Changes to a nanobody against a PaaI family thioesterase

The starting design is a nanobody modelled against a PaaI family thioesterase from Luteococcus, where it sits across several strands and their adjoining loops. Every structure and outcome here is a computed prediction, with no experiment behind it.

Target sequence: MGFNEHNGITVGDGPTVHMVADERVRNGSGSMHGGMFVALLDSAMGRAIRLRVGEGPVILTMQLSSTFLHKAHLGDELVATGEVVRLSRRTAFANGELVRASDGQVLAQAQGTFALRHLGGVGGGVDGSA

Starting nanobody: QVQLVESGGGLVQPGGSLRLSCAASGSDYEFDIVGWYRQAPGEQRESVASMSDDGNARYADSVKGRFTISRDNAKNTVALQMNSLKPEDTAVYYCHALHLSISSSKAYWGQGTQVTVSS

This is the structural model for those sequences.
Amino acid sequence: MGFNEHNGITVGDGPTVHMVADERVRNGSGSMHGGMFVALLDSAMGRAIRLRVGEGPVILTMQLSSTFLHKAHLGDELVATGEVVRLSRRTAFANGELVRASDGQVLAQAQGTFALRHLGGVGGGVDGSA
Amino acid sequence: QVQLVESGGGLVQPGGSLRLSCAASGSDYEFDIVGWYRQAPGEQRESVASMSDDGNARYADSVKGRFTISRDNAKNTVALQMNSLKPEDTAVYYCHALHLSISSSKAYWGQGTQVTVSS
């Protein structure tokens, strides 16, 4: 069982990742573990990059910075969205934003830098054109 | 202006069925999440059912097996089929939609439709 399946994380058709906050991810204070916010944001940013570059390159997180703005409560449906900011042959920069579905409140934000690794080492990749 | 309009509420006997419908207007895009909430007198509004744009549906435990959410993107509508209704299902039911956009995500609510389950 993979990380996403184990934690009830599903990937949308767009650059989105979905989860319901439940007891599996509750921290000692009764709210959702902050690490799960980071996992959702990382996955959403990676998904945004995947949609831009296709199935060729390996996408590896190099750096991710996040800001936690509000708590999630048990039962909240959570959705993270990724957006590619800049794309070059070997590097992607993306933003992520995690919201509560009921009211659209931003719970966390992130920015990240991702390596694009092209198998075979020759001429592959996406230059950011549509 | 996005507007959500519910229909299909009413009075029904216990064990009966109702189908709620929600029409969305003022939007050229698909919502990322659509769903139904309800609020009984003196209670907090609670999620009943939701559906993400990939078709994955989620239900409150109290309605699983009895309620079915469906979405028709061509008609821009969301429906809730409610079977085996119980008095405790009595509430105002609200259509809900979420549009996701970095820095400008927005939730939308309908005005609500009354469902009353009573003999």
């Amino acid at each position: 069982m993979g990380f996403n399946e184990h934690n009830g994380i599903t990937v949308g058709d767009g650059p989105t990742v979905h989860m319901v906050a439940d007891e599996r991810v509750r921290n000692g204070s009764g709210s959702m573990h902050g690490g799960m916010f980071v996992a959702l944001l990382d996955s959403a940013m990676g998904r945004a990059i995947r949609l831009r570059v296709g199935e060729g390159p390996v996408i590896l997180t190099m750096q991710l910075s996040s800001t936690f703005l509000h708590k999630a409560h048990l039962g909240d449906e959570l959705v993270a969205t990724g957006e590619v900011v800049r794309l070059s042959r070997r590097t992607a920069f993306a933003n992520g934003e995690l919201v509560r579905a009921s009211d659209g409140q931003v719970l966390a934000q992130a920015q990240g830098t991702f390596a694009l690794r092209h198998l075979g080492g020759v001429g592959g990749g996406v230059d950011g054109s549509a | 202006q996005v507007q959500l309009v519910e229909s299909g509420g009413g009075l029904v006997q216990p064990g009966g069925s109702l189908r709620l419908s929600c029409a969305a207007s003022g939007s050229d895009y698909e919502f990322d999440i659509v769903g139904w909430y309800r609020q009984a007198p003196g209670e907090q509004r609670e999620s009943v059912a939701s559906m993400s744009d990939d078709g994955n549906a989620r239900y409150a435990d109290s309605v699983k097996g009895r309620f079915t959410i469906s979405r028709d993107n061509a008609k821009n509508t969301v429906a809730l089929q409610m079977n085996s209704l119980k008095p405790e299902d009595t509430a105002v039911y609200y259509c809900h939609a979420l549009h996701l956009s970095i820095s400008s995500s927005k939730a939308y609510w309908g005005q609500g439709t009354q469902v009353t389950v009573s003999s």

Numbering runs sequentially along each chain and follows no antibody scheme. In CDR1, Ile33 rests on target His18 and Val79. In CDR2, Ser50 and Arg58 hydrogen bond to target Glu77 and Thr10, respectively. CDR3 reaches from the target strands carrying Val79, Glu83 and Glu97 to the target loop at Ala101 to Asp103, where the nanobody's framework residues Tyr37 and Trp109 also touch.

The p.Leu98Ile mutant is predicted to bind the target far worse than the starting design. Leu98, in CDR3, lies against target Ala101, while the mutant has no dependable pose from which to read contacts. Isoleucine is just as hydrophobic but branches nearer the backbone, so shape may matter here.

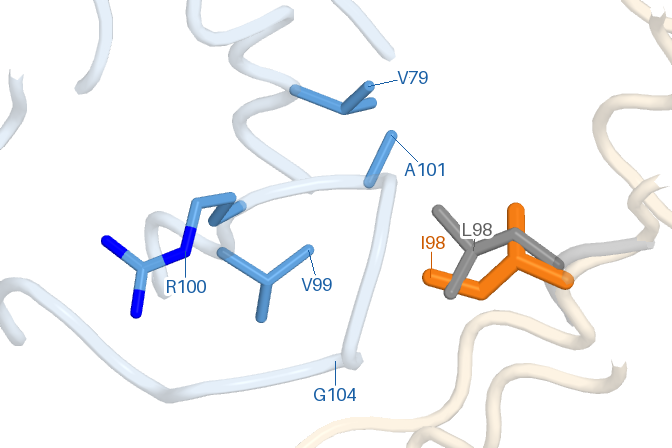
The p.Leu98Ile site near target Val79, Val99 and Ala101, with the old side chain gray, the new one orange and target residues blue. Only one of the repeated predictions is pictured each time, with dashes for its possible hydrogen bonds; the discussion ignores those that don't recur across predictions.

Given p.Asn56Tyr, the model expects essentially unaltered binding. Asn56, in CDR2, has no consistent partner, whereas the tyrosine lies against target Thr10 and Gly12. New hydrogen bonds also join binder Ser47 to target Glu77 and binder Arg58 to target His18. The added contacts bring no clear gain, and the starting design remains the best design so far.

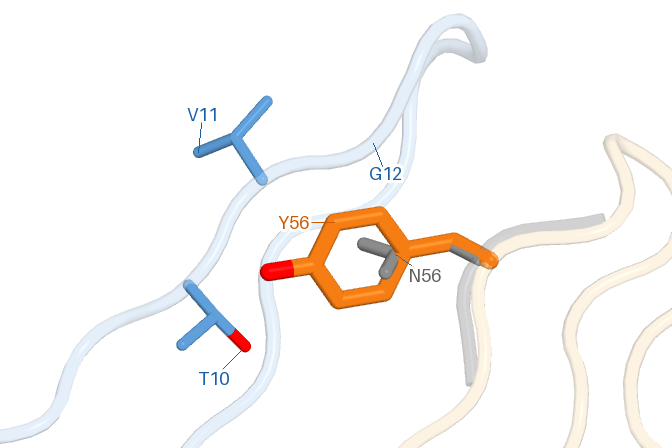
The p.Asn56Tyr change beside target Thr10, Val11 and Gly12, with the old binder overlaid on the new pose.

With p.Ser101Arg and p.Ser103Val together, predicted binding falls far below that of the best design so far. Both positions are in CDR3, where Ser101 only grazes target Glu97 and Ser103 hydrogen bonds to it through the backbone. The mutant cannot be placed reliably, and this pair alone does not show which change is responsible.

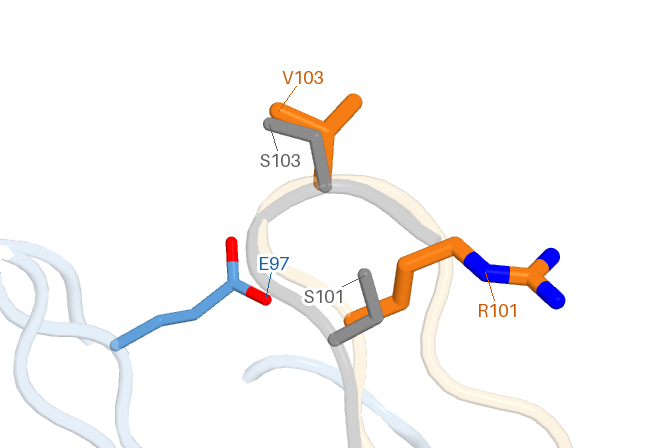
The p.Ser101Arg and p.Ser103Val changes with target Glu97.

The p.Ser103Thr mutant is predicted to be a much worse binder than the best design so far. Threonine keeps the hydroxyl and adds only a methyl group, yet the pose becomes uncertain. Since the original bond to target Glu97 comes from the binder's backbone, a branch so close by may hinder that approach.

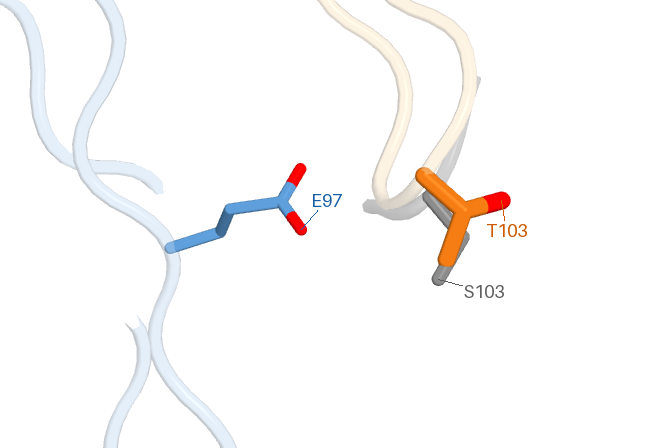
The p.Ser103Thr change with target Glu97.

The p.Ser103Leu mutant is expected to bind far worse. Leucine branches farther out than threonine or valine, but again no trustworthy pose replaces the one bonded to target Glu97. Bulk in general therefore looks like the difficulty at this position.

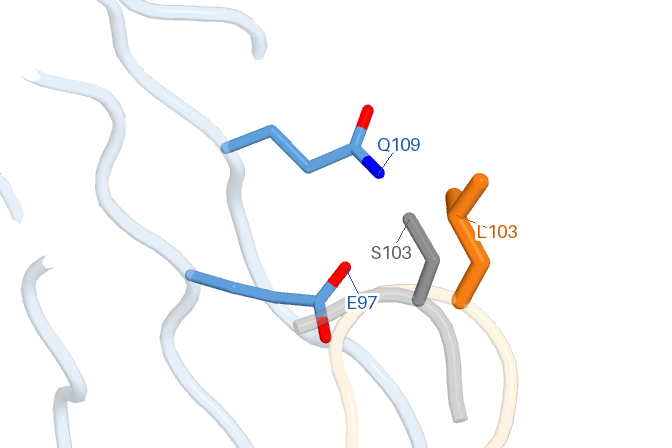
The p.Ser103Leu change near target Glu97 and Gln109.

Given p.Ala107His, the model expects greatly diminished binding. Ala107, late in CDR3, sits against target Asp103. Histidine could in principle hydrogen bond to that acid, but the mutant finds no convincing placement. The ring may need more room than the target loop leaves.

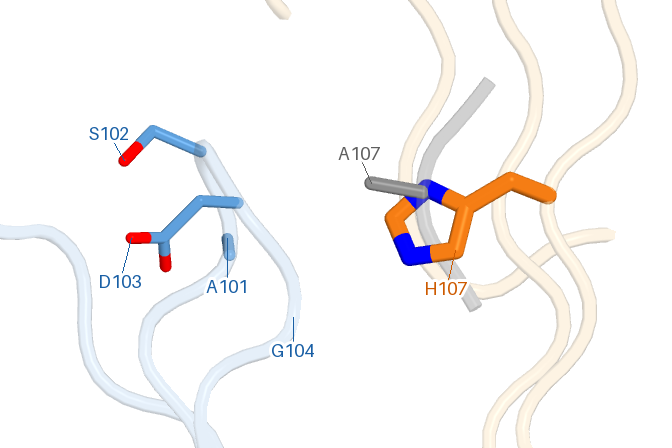
The p.Ala107His change beside the target loop from Ala101 to Gly104.

The mutant combining p.Leu98Met and p.Ile102Ala underperforms the best design so far in predicted binding. Leu98 contacts target Ala101, and Ile102, also in CDR3, lies on target Glu83 and Glu97. Methionine is more flexible than leucine, and alanine offers much less surface than isoleucine. Either could loosen the fit, but the pose is too uncertain to say.

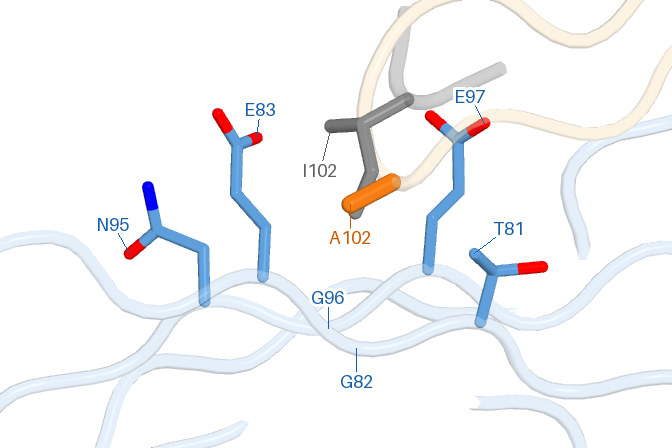
The p.Ile102Ala change among target Thr81 to Glu83 and Asn95 to Glu97.

The p.Ala107Tyr mutant is modelled as a much worse binder than the best design so far. A large aromatic side chain replaces the methyl group that touches target Asp103, and no reliable pose results. Together with the histidine result, this suggests a space too tight for rings.

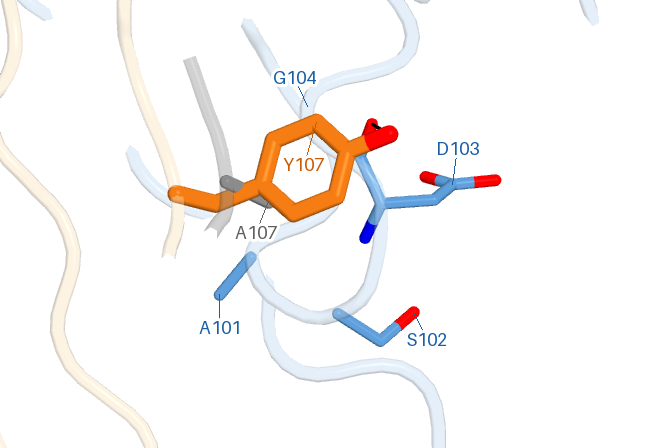
The p.Ala107Tyr change with target Ala101, Ser102, Asp103 and Gly104.

The p.Leu98Tyr mutant is predicted to bind far worse. Where leucine meets target Ala101, tyrosine brings a rigid ring and a polar tip, and the model cannot settle on a placement. As isoleucine also fares badly, this site seems to favor leucine's particular shape.

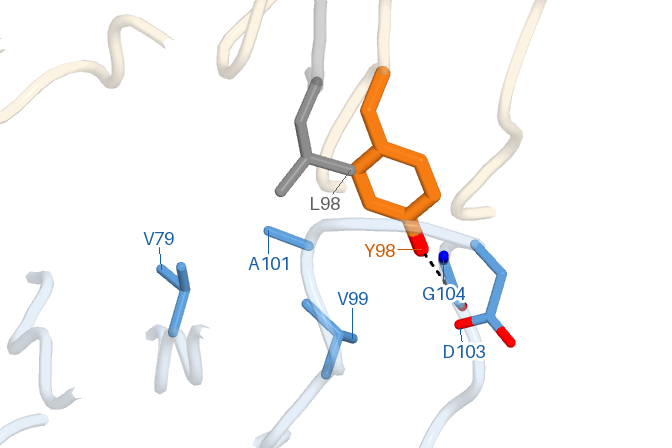
The p.Leu98Tyr change near target Val79, Val99, Ala101 and Asp103.

Given p.Ser52His and p.His96Ile, the model expects sharply diminished binding. Ser52, in CDR2, just brushes target His18. His96, in CDR3, rests on target Ala101 and Ser102 and hydrogen bonds to their backbone, which an isoleucine side chain cannot do. That loss is a plausible cause, but the pose is unreliable and neither change is tested alone.

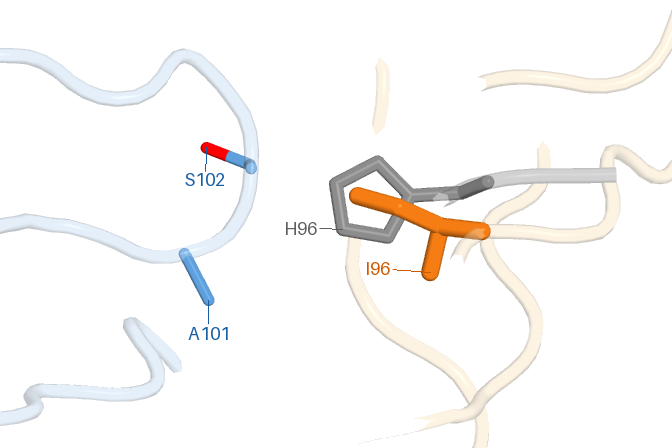
The p.His96Ile change with target Ala101 and Ser102.

In predicted binding, the p.Ser103Gly mutant far outperforms the best design so far. Glycine keeps the backbone hydrogen bond to target Glu97. Elsewhere, binder Asn56 gains a hydrogen bond to target Thr10, and binder Arg58 comes to rest on target Val20. Dropping the side chain may relieve crowding or let CDR3 bend more easily, which would also explain the poor showing of larger residues here. This change is carried forward.

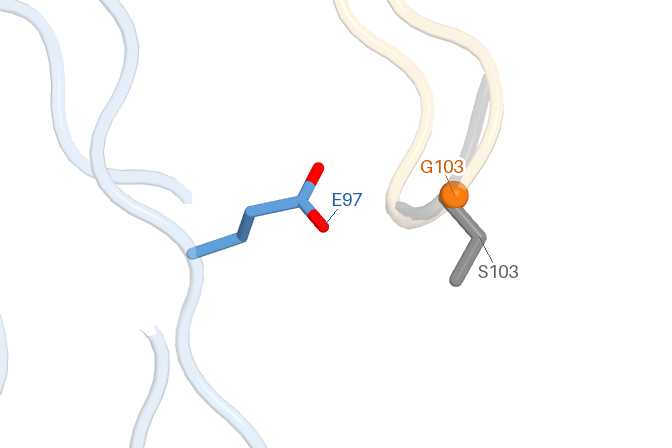
The p.Ser103Gly change with target Glu97.

Adding p.Leu100Ala gives a better predicted binder than the best design so far. Leu100, in CDR3, presses on target Val79, while alanine only skims Val79 and Thr81. Binder Leu98 now reaches target Val79, and binder Ile102 gains target Gly82 and Asn95. In CDR2, Asp54 loses contact with target Asp13, and Asn56 loses its bond to target Thr10. The smaller residue may let its CDR3 neighbors settle closer to the strands. It is kept alongside Gly103.

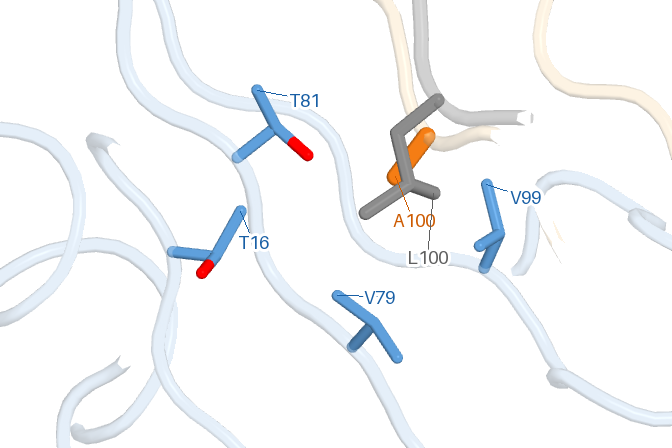
The p.Leu100Ala change near target Thr16, Val79, Thr81 and Val99.

The p.Ile102Phe mutant is expected to bind far worse than the best design so far. Ile102 now spans two target strands, covering Thr81 to Glu83 and Asn95 to Glu97. Phenylalanine keeps the rest of that patch but loses Thr81 and Gly82. Target Gly82 and Gly96 have no side chains, and a flat ring may follow this surface less closely than compact, branched isoleucine.

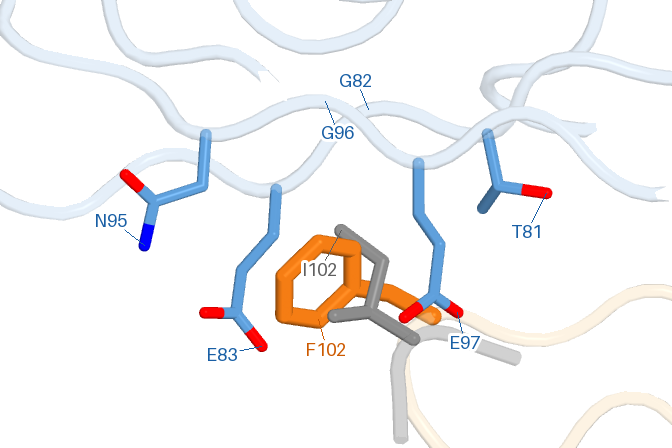
The p.Ile102Phe change over target Thr81 to Glu83 and Asn95 to Glu97.

Given p.Ile102Tyr, the model expects diminished binding. Like phenylalanine, tyrosine gives up target Thr81 and Gly82, again suggesting a poor fit for a ring. Binder Arg58 also loses its hydrogen bond to target Thr10. The contacts do not explain why tyrosine costs less than phenylalanine.

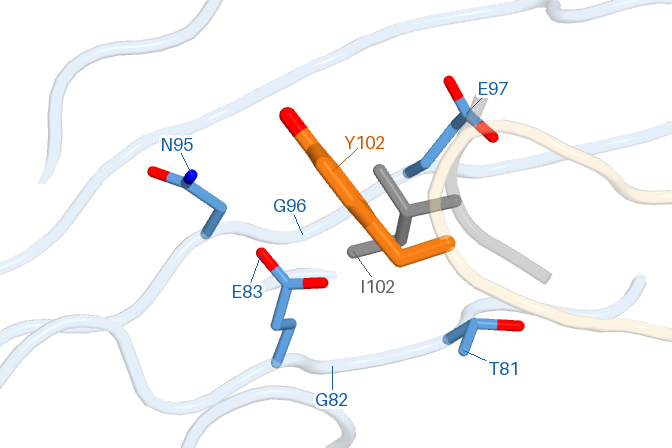
The p.Ile102Tyr change over target Thr81 to Glu83 and Asn95 to Glu97.

The mutant with p.Ile33Leu and p.Ser101Arg is predicted to outperform the best design so far. In CDR1, Ile33 touches target His18, Glu77 and Val79, whereas leucine retains only Glu77. Ser101 grazes target Thr81 and Glu97, and arginine grazes only Glu97. Binder Arg58 also leaves target Val20, so the contacts do not account for the gain. A positive charge near target Glu97 could help, but no salt bridge appears and neither change can be credited alone. Both are carried forward. Arginine is evidently tolerated in this setting, which points toward valine at 103 as the trouble in the earlier pairing.

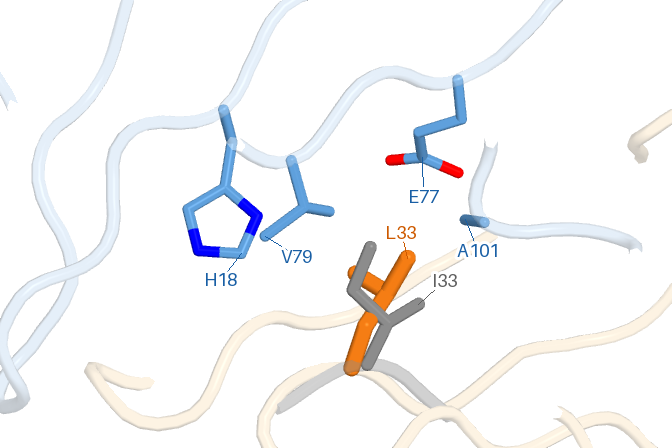
The p.Ile33Leu change with target His18, Glu77, Val79 and Ala101.

The mutant with p.Ser52Tyr and p.Asp54Ile is modelled as a worse binder than the best design so far. Tyrosine keeps Ser52's contact with target His18 and adds packing and a hydrogen bond at target Thr10. Asp54 lies on target Gly12, while isoleucine only brushes target Asp13. Binder Arg58 regains target Val20 but loses its own bond to Thr10, and binder Asp53 loses its bonds to the backbone of target Asp13 and Gly14. The pair seems to disturb more of CDR2's polar network than it replaces.

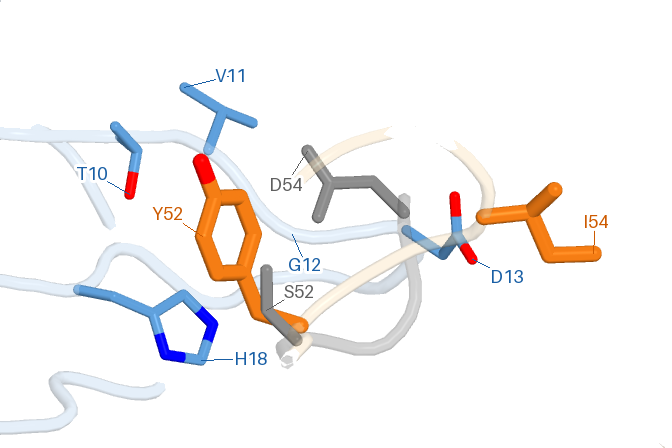
The p.Ser52Tyr and p.Asp54Ile changes beside target Thr10 to Asp13 and His18.

The mutant with p.Asn56Gly and p.Ser105Ile is predicted to bind worse than the best design so far. Glycine gives up Asn56's faint contact with target Thr10. In CDR3, isoleucine keeps Ser105's contact with target Val99 and adds target Gly104. Binder Asp32 and Arg101 gain target Thr16 and Pro15, respectively, and the backbone of binder Ala100 bonds to target Thr81. However, binder Ile102 slips off target Gly82, and binder Gly103 loses its backbone bond to target Glu97. Those losses may outweigh the gains, though the two changes cannot be separated.

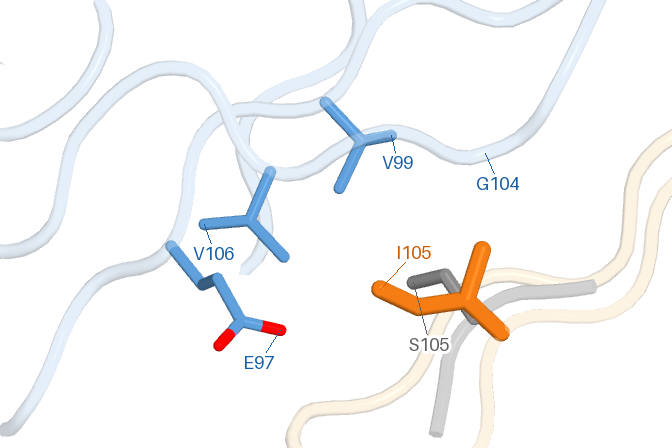
The p.Ser105Ile change near target Glu97, Val99, Gly104 and Val106.

The best design overall carries p.Ile33Leu, p.Leu100Ala, p.Ser101Arg and p.Ser103Gly. Its interface is modelled with confidence, and its predicted binding is far better than that of the starting design.

Final nanobody: QVQLVESGGGLVQPGGSLRLSCAASGSDYEFDLVGWYRQAPGEQRESVASMSDDGNARYADSVKGRFTISRDNAKNTVALQMNSLKPEDTAVYYCHALHARIGSSKAYWGQGTQVTVSS

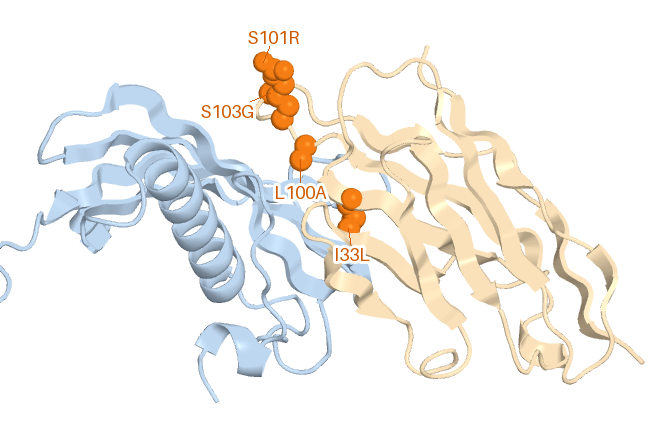
The whole final complex, with the target pale blue, the binder pale orange and side chains that differ from the start as orange spheres.

Against this target, the predictions favor a CDR3 that lies close to the strands. Binder position 102 suits a compact, branched hydrophobic residue, with isoleucine covering the target surface around Gly82 and Gly96. Position 103 does best as glycine, its backbone bonded to target Glu97. Leucine at binder 98 fits against target Val79 and Ala101, with a small alanine at 100 apparently making room. At the target loop from Ala101 to Asp103, the favored design keeps binder His96 and Trp109 for backbone hydrogen bonds, Tyr37 for packing and a small residue at 107.

In CDR2, the predictions favor preserving the polar contacts: binder Ser50 to target Glu77, binder Asp53 to the backbone of target Asp13 and Gly14 despite the nearby like charge, and binder Arg58 to target Thr10 and the backbone of Gly8 and His18. Binder Leu33 and Arg101 are supported only as a pair. The predictions disfavor rings at binder 98, 102 and 107, isoleucine at 98, larger side chains at 103, and added bulk that gains contacts at the expense of established hydrogen bonds.